Client: The target is the HTH deoR-type domain-containing protein from Patescibacteria bacterium.

Target sequence: MEENNNRNNLSKIERQRTILNLLTDKTSITLMELENYLDCSRITIQRDLVELENKGLLNRVHGGATLKNFDLANYGHDKRLLIQSDKKKKIAKKVISLIKSDMYIFMDASSTSYFLSEQIFPDNVRVVTSGIDTFLNLQKNKNIQVVLTGGRINPLNRTLVGPEAISIIKQFHFNIAFFSADSIIKNKGVYSSDEEAAAVASAGIEHSNKRILLFDSSKVHIHGGAKVCDLDVVDNIVTDDVRNPHILSLFEGKIL

Starting minibinder sequence: MDNLDVERVEEDGEIRYYLRQKKSGKISVYRRDKDGEYTLTPAPGLTSEEARDVVEFVLSLPS

Predicted structure:
Amino acid sequence: MEENNNRNNLSKIERQRTILNLLTDKTSITLMELENYLDCSRITIQRDLVELENKGLLNRVHGGATLKNFDLANYGHDKRLLIQSDKKKKIAKKVISLIKSDMYIFMDASSTSYFLSEQIFPDNVRVVTSGIDTFLNLQKNKNIQVVLTGGRINPLNRTLVGPEAISIIKQFHFNIAFFSADSIIKNKGVYSSDEEAAAVASAGIEHSNKRILLFDSSKVHIHGGAKVCDLDVVDNIVTDDVRNPHILSLFEGKIL
Amino acid sequence: MDNLDVERVEEDGEIRYYLRQKKSGKISVYRRDKDGEYTLTPAPGLTSEEARDVVEFVLSLPS
């Protein structure tokens, strides 16, 4: 699979996502480290860093780059897809095997649910979602019947919230609810910095047999937020980093 | 969208789009209130294809 010239052009988005992933892990990274990891010319990497800086995703410094202060709740959908996409894809690949033919599924509006929507689904799956982009992706799939909730549109992240969204969700009973969160507080529960998203996710959870938390290792821990559900309600957590000590201490025995 | 009849009504700073599916007659409502908040109320029982038509119209509008 050695399409060097074509691969370099097609992999630009993937390369830039890799740069951001490395910065999240290291806080800063040198051009030499990027050259070694990416096996790309310095000029190519410098161009990528300029583009990412122009998008507000990092700061360039002498000889490398540093992570710009990142707040997932304040970034647009495109920026969220660039941040930590490999971790979210890894989660999506783990959970697709849980979906069986003829199931009713709730999928929240998170970017991780979006990557789940890209997977190959079994026949005759029914999905209810509050994510506009997740919906648009799912409706292309012949194996899926998809319902988009109504509600108030958040144009920044293209999600649907509010009483109309919740009302539609409550009309279904789901085999599985997939949802995300921003933080997990020991002995308390699962929390989101977005109060309206928390309410929508809570409705899907309350109307499901099995509740699967999608929690990538890039999430920022917050002290406050709106409760999505009690910790005991979560049947499983799926994460890209199963050895994360924080997650292990919170979800012993429930990690997939 | 060729599948939608669209009626736009503007009154007292509020904009409403009535989105009628040409074949089924189902009507979805997309509205912007006077505070600038957008709300989508899909018609009951839209098929996935019908809902896509509604969403694509909504996304085609300028912010």

Consultant: Every structure and outcome here is a prediction, and none comes from a binding measurement.

Client: The first trial is V58W in the binder's helix. How does it fare?

Consultant: It ranks far lower than the start, which remains the template, the best design so far. Valine only grazes target I153, and with tryptophan the binder has no reliable placement. The bulky ring may not fit, though that is an inference.

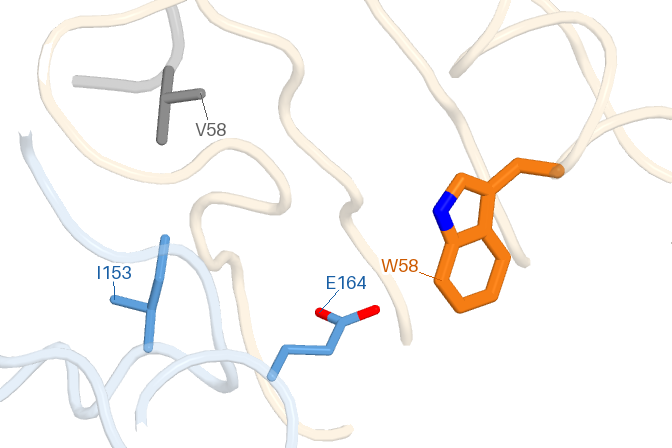
V58W is overlaid on the earlier design's pose near target I153 and E164, with the old side chain gray, the new one orange and target residues blue. Dashes in these pictures mark polar contacts in a single prediction; the text counts only contacts that most of the models share.

Client: What about L40V, on the binder's fourth strand?

Consultant: That ranks lower, so the template stays. L40 forms a backbone-to-backbone hydrogen bond with target G151, whereas the valine variant's position is uncertain. Valine has the same backbone groups, so its shorter reach may be the problem.

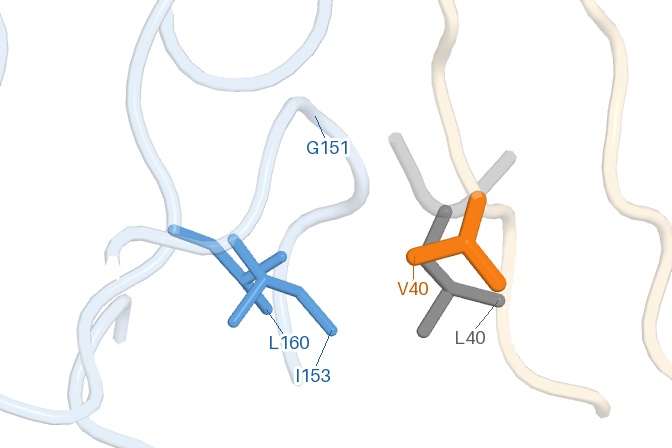
L40V is shown with target G151, I153 and L160.

Client: And R52V, in the helix?

Consultant: It ranks about the same and is not kept. Arginine rests against target F135 and Q139; valine meets both and adds L136. The positive charge appears dispensable, and the added hydrophobic contact brings no evident benefit.

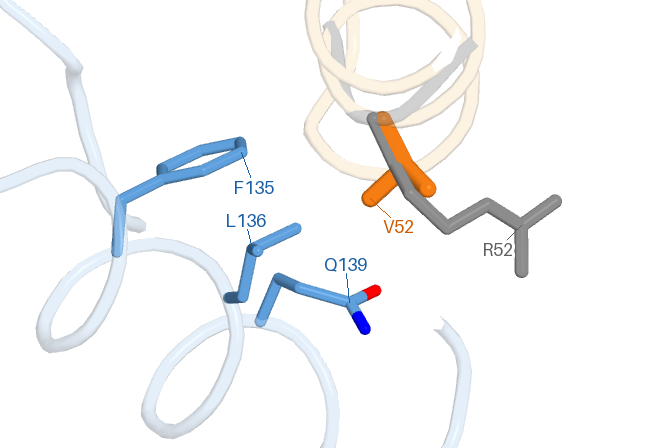
R52V is shown with target F135, L136 and Q139, the old binder overlaid on the new pose.

Client: What does L40I do?

Consultant: This substitution ranks higher and enters the template. Isoleucine preserves the backbone bond to target G151 and adds side-chain contact with target I153. It is the same size as leucine but branches nearer the backbone, a shape that suits strands. Valine shares that branching and ranks lower, so the gain probably needs both shape and reach.

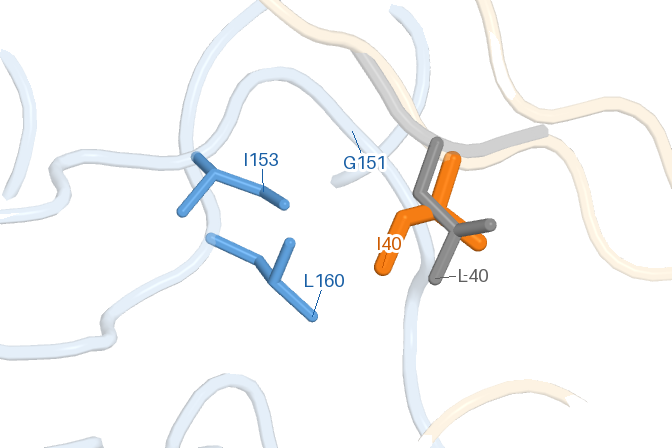
L40I appears beside target G151, I153 and L160.

Client: How does V55P, in the helix, compare with that template?

Consultant: It ranks far lower, and V55 stays. Valine lies against a hydrophobic patch formed by target F135 and L136, while the proline variant yields no dependable model of the complex. Proline lacks the amide hydrogen that helical hydrogen bonding requires, so it probably distorts the helix where it faces the target.

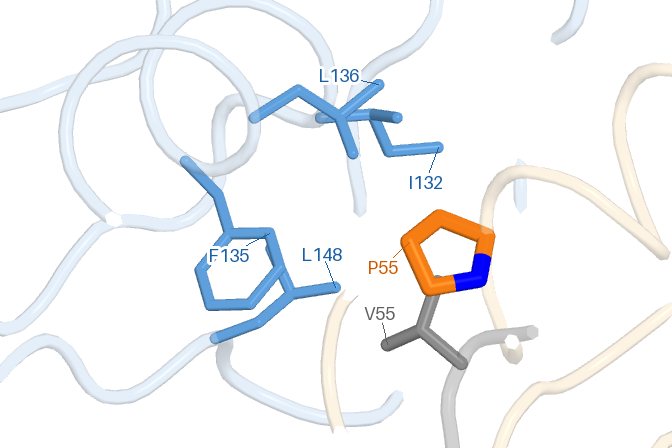
V55P is shown with target I132, F135, L136 and L148.

Client: Next is E37D, on the fourth strand.

Consultant: Aspartate ranks higher, so the template now carries L40I+E37D. Glutamate touches target R152 and forms a salt bridge with it. The shorter aspartate keeps the charge and the contact but loses the bridge, and elsewhere binder Y30 loses contact with target I153. These losses do not explain the gain.

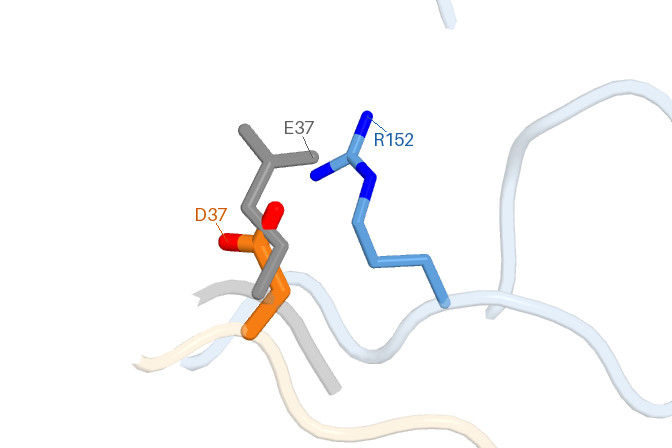
E37D is shown beside target R152.

Client: What happens with S48N, in the helix?

Consultant: It ranks higher and is carried forward. Serine hydrogen-bonds to the backbone of target V146. Asparagine retains that bond, reaches the backbone of target I144 too, and leans against target Q139. Its amide can both donate and accept hydrogen bonds, which plausibly suits the exposed backbone of a strand.

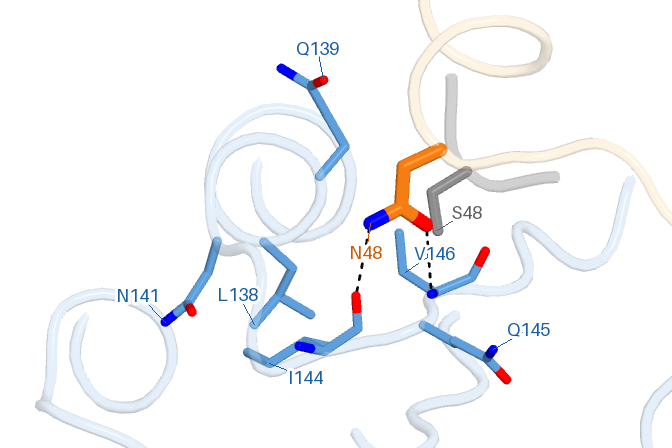
S48N is shown among target L138, Q139, N141, I144, Q145 and V146.

Client: And Y38M, back on the fourth strand?

Consultant: Methionine ranks higher, making the template L40I+E37D+S48N+Y38M. Tyrosine pairs its backbone with that of target I153 and also sits against that residue. Methionine does both and additionally touches target L72 and P155. A flexible nonpolar chain may settle among these hydrophobic residues more easily than a rigid ring.

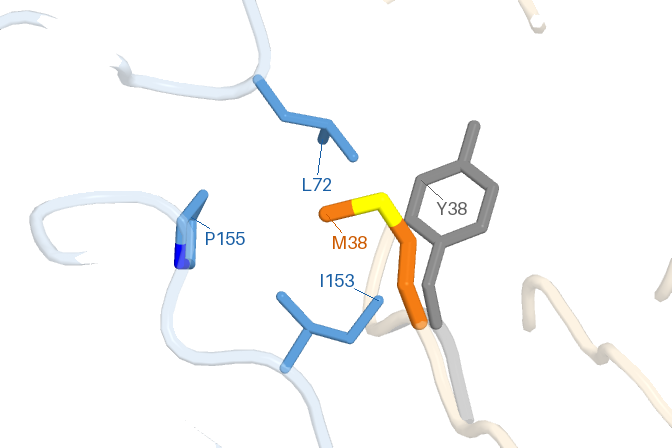
Y38M appears with target L72, I153 and P155.

Client: What about M38Q at the same position?

Consultant: That variant ranks far lower, so methionine stays. Where M38 nestles among target L72, I153 and P155, glutamine leaves the binder without a trustworthy docking. The side chains are similar in length and flexibility, which points to polarity: an amide would give up water here with little in return.

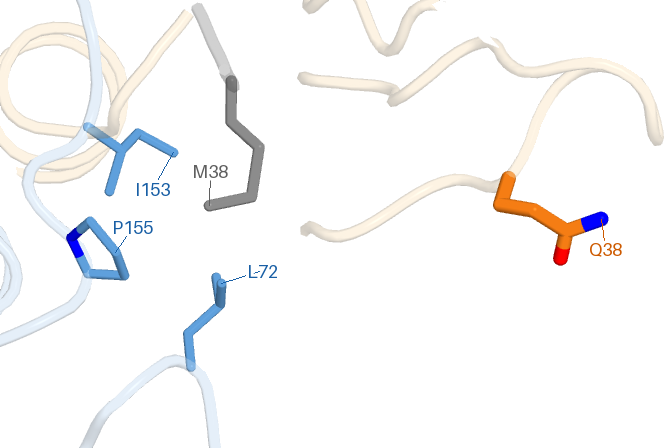
M38Q is overlaid on the earlier design's pose beside target L72, I153 and P155.

Client: How does the neighboring substitution T39I do?

Consultant: The ranking is essentially unchanged, and the template keeps threonine. T39 contacts target G151 and R152, while isoleucine contacts only R152. Neither the hydroxyl nor the touch on G151 seems essential.

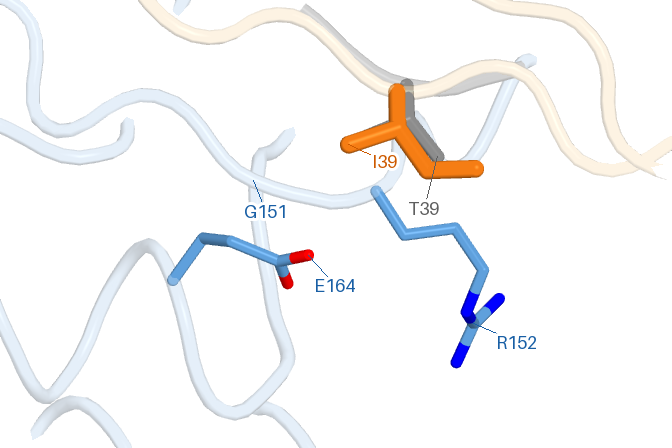
T39I is shown with target G151, R152 and E164.

Client: What does N48E do in the helix?

Consultant: It ranks far lower and is dropped. Glutamate still bonds to the backbone of target V146 and lies against target Q145 and V146, but it loses asparagine's bond to I144 and contact with Q139. Its carboxylate can accept hydrogen bonds but cannot donate them, and the added length and charge may also fit poorly.

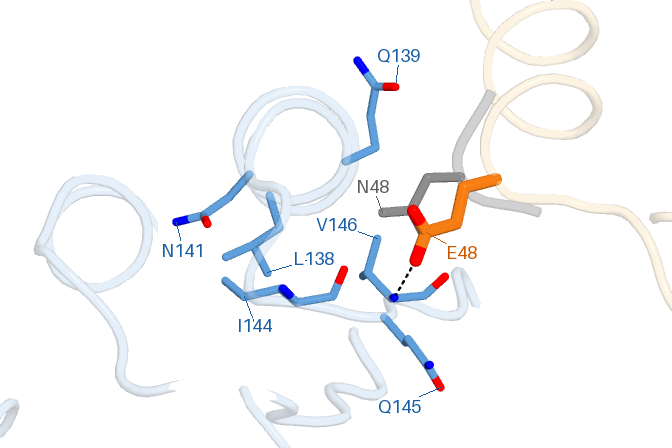
N48E is shown among target L138, Q139, N141, I144, Q145 and V146.

Client: And R52Y, a helical turn further along?

Consultant: It ranks about level with the template, so arginine remains. In this template R52 touches only target Q139, and tyrosine adds target L136. As with valine, reaching L136 makes little difference, suggesting a position that tolerates quite different side chains.

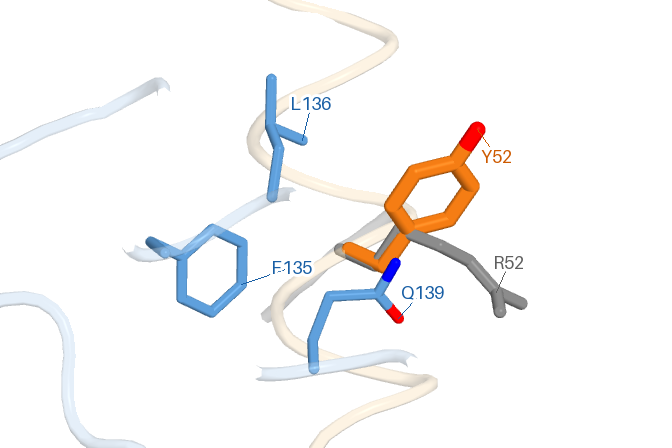
R52Y appears beside target F135, L136 and Q139.

Client: How does N48M fare?

Consultant: Methionine ranks far lower here, and N48 is retained. The model cannot place this variant with confidence. Methionine has no amide to reproduce asparagine's bonds to the backbone of target I144 and V146. Taken with serine and glutamate, this suggests a need for a compact polar group that can donate a hydrogen bond.

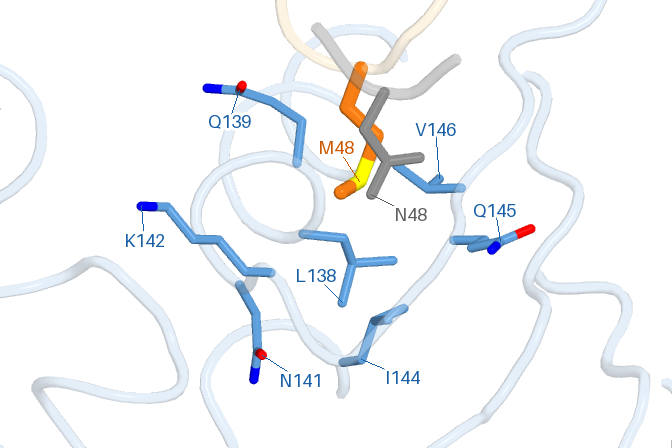
N48M is shown with target L138, Q139, N141, K142, I144, Q145 and V146.

Client: What about T39S, on the strand?

Consultant: It ranks much the same, leaving the template as it is. Threonine rests on target G151 and R152, whereas the smaller serine only brushes those residues and I153. Together with the isoleucine trial, this implies that the side chain at binder position 39 contributes little.

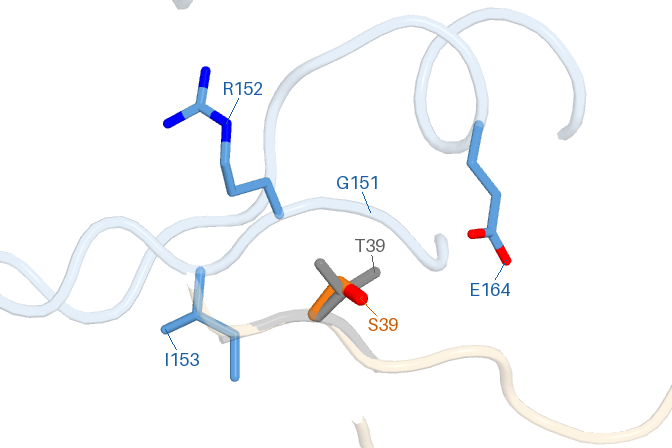
T39S is shown with target G151, R152, I153 and E164.

Client: And I40E?

Consultant: Glutamate ranks far lower, so isoleucine stays. I40 combines a backbone bond to target G151 with nonpolar contact on target I153, and no convincing arrangement emerges for the variant. Burying a charge against that hydrophobic surface is probably costly and may upset the strand pairing.

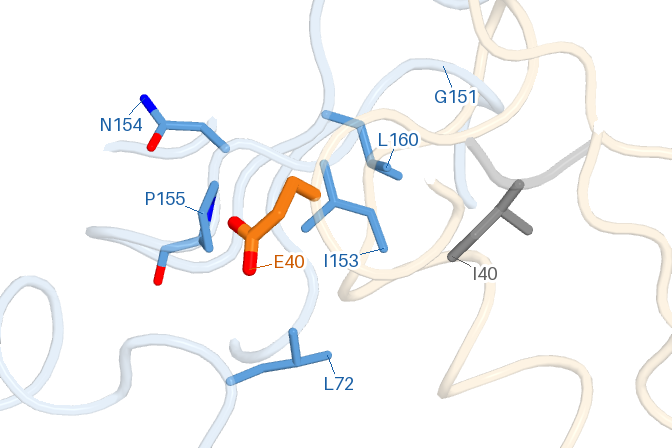
I40E is overlaid on the earlier design's pose near target L72, G151, I153, N154, P155 and L160.

Client: Which design is best overall?

Consultant: The template carrying E37D+Y38M+L40I+S48N. It ranks far higher than the start, and its interface is predicted with confidence.

Final sequence: MDNLDVERVEEDGEIRYYLRQKKSGKISVYRRDKDGDMTITPAPGLTNEEARDVVEFVLSLPS

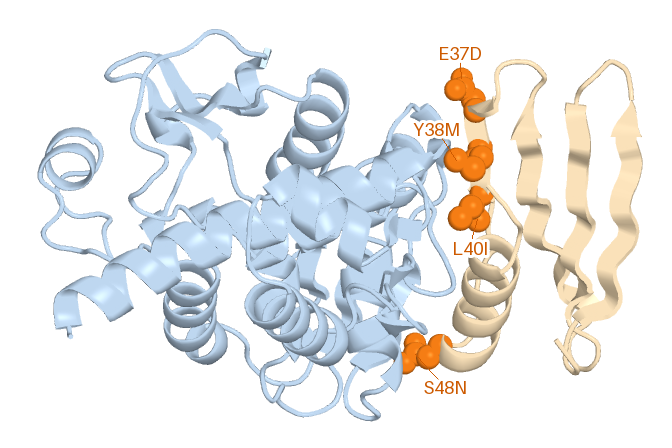
The whole final complex is shown with the target pale blue, the binder pale orange and the side chains of E37D+Y38M+L40I+S48N as orange spheres.

Client: So what does this target want from a binder?

Consultant: The predictions favor a binder strand that pairs with the backbone of target G151 and I153, with hydrophobic side chains at the pairing positions. Binder position 38 does best with flexible methionine against target L72, I153 and P155, and position 40 with isoleucine against I153. At binder position 37, aspartate is favored over glutamate beside target R152, even without a salt bridge.

On the binder's helix, they favor asparagine at 48, bonding to the backbone of target I144 and V146, and a nonpolar residue such as valine at 55, against target F135 and L136. Binder T41, P42, A51 and L59 also meet the target, but no trial tests their importance. Binder positions 39 and 52 accept every replacement tried, without gain.

The predictions argue against glutamine at 38, a charge or a shorter chain at 40, glutamate or methionine at 48, proline at 55 and the bulk of tryptophan at 58. Overall, they favor well-fitted nonpolar side chains where the target is hydrophobic, and a compact, neutral amide where its strand backbone lies open to the binder's helix.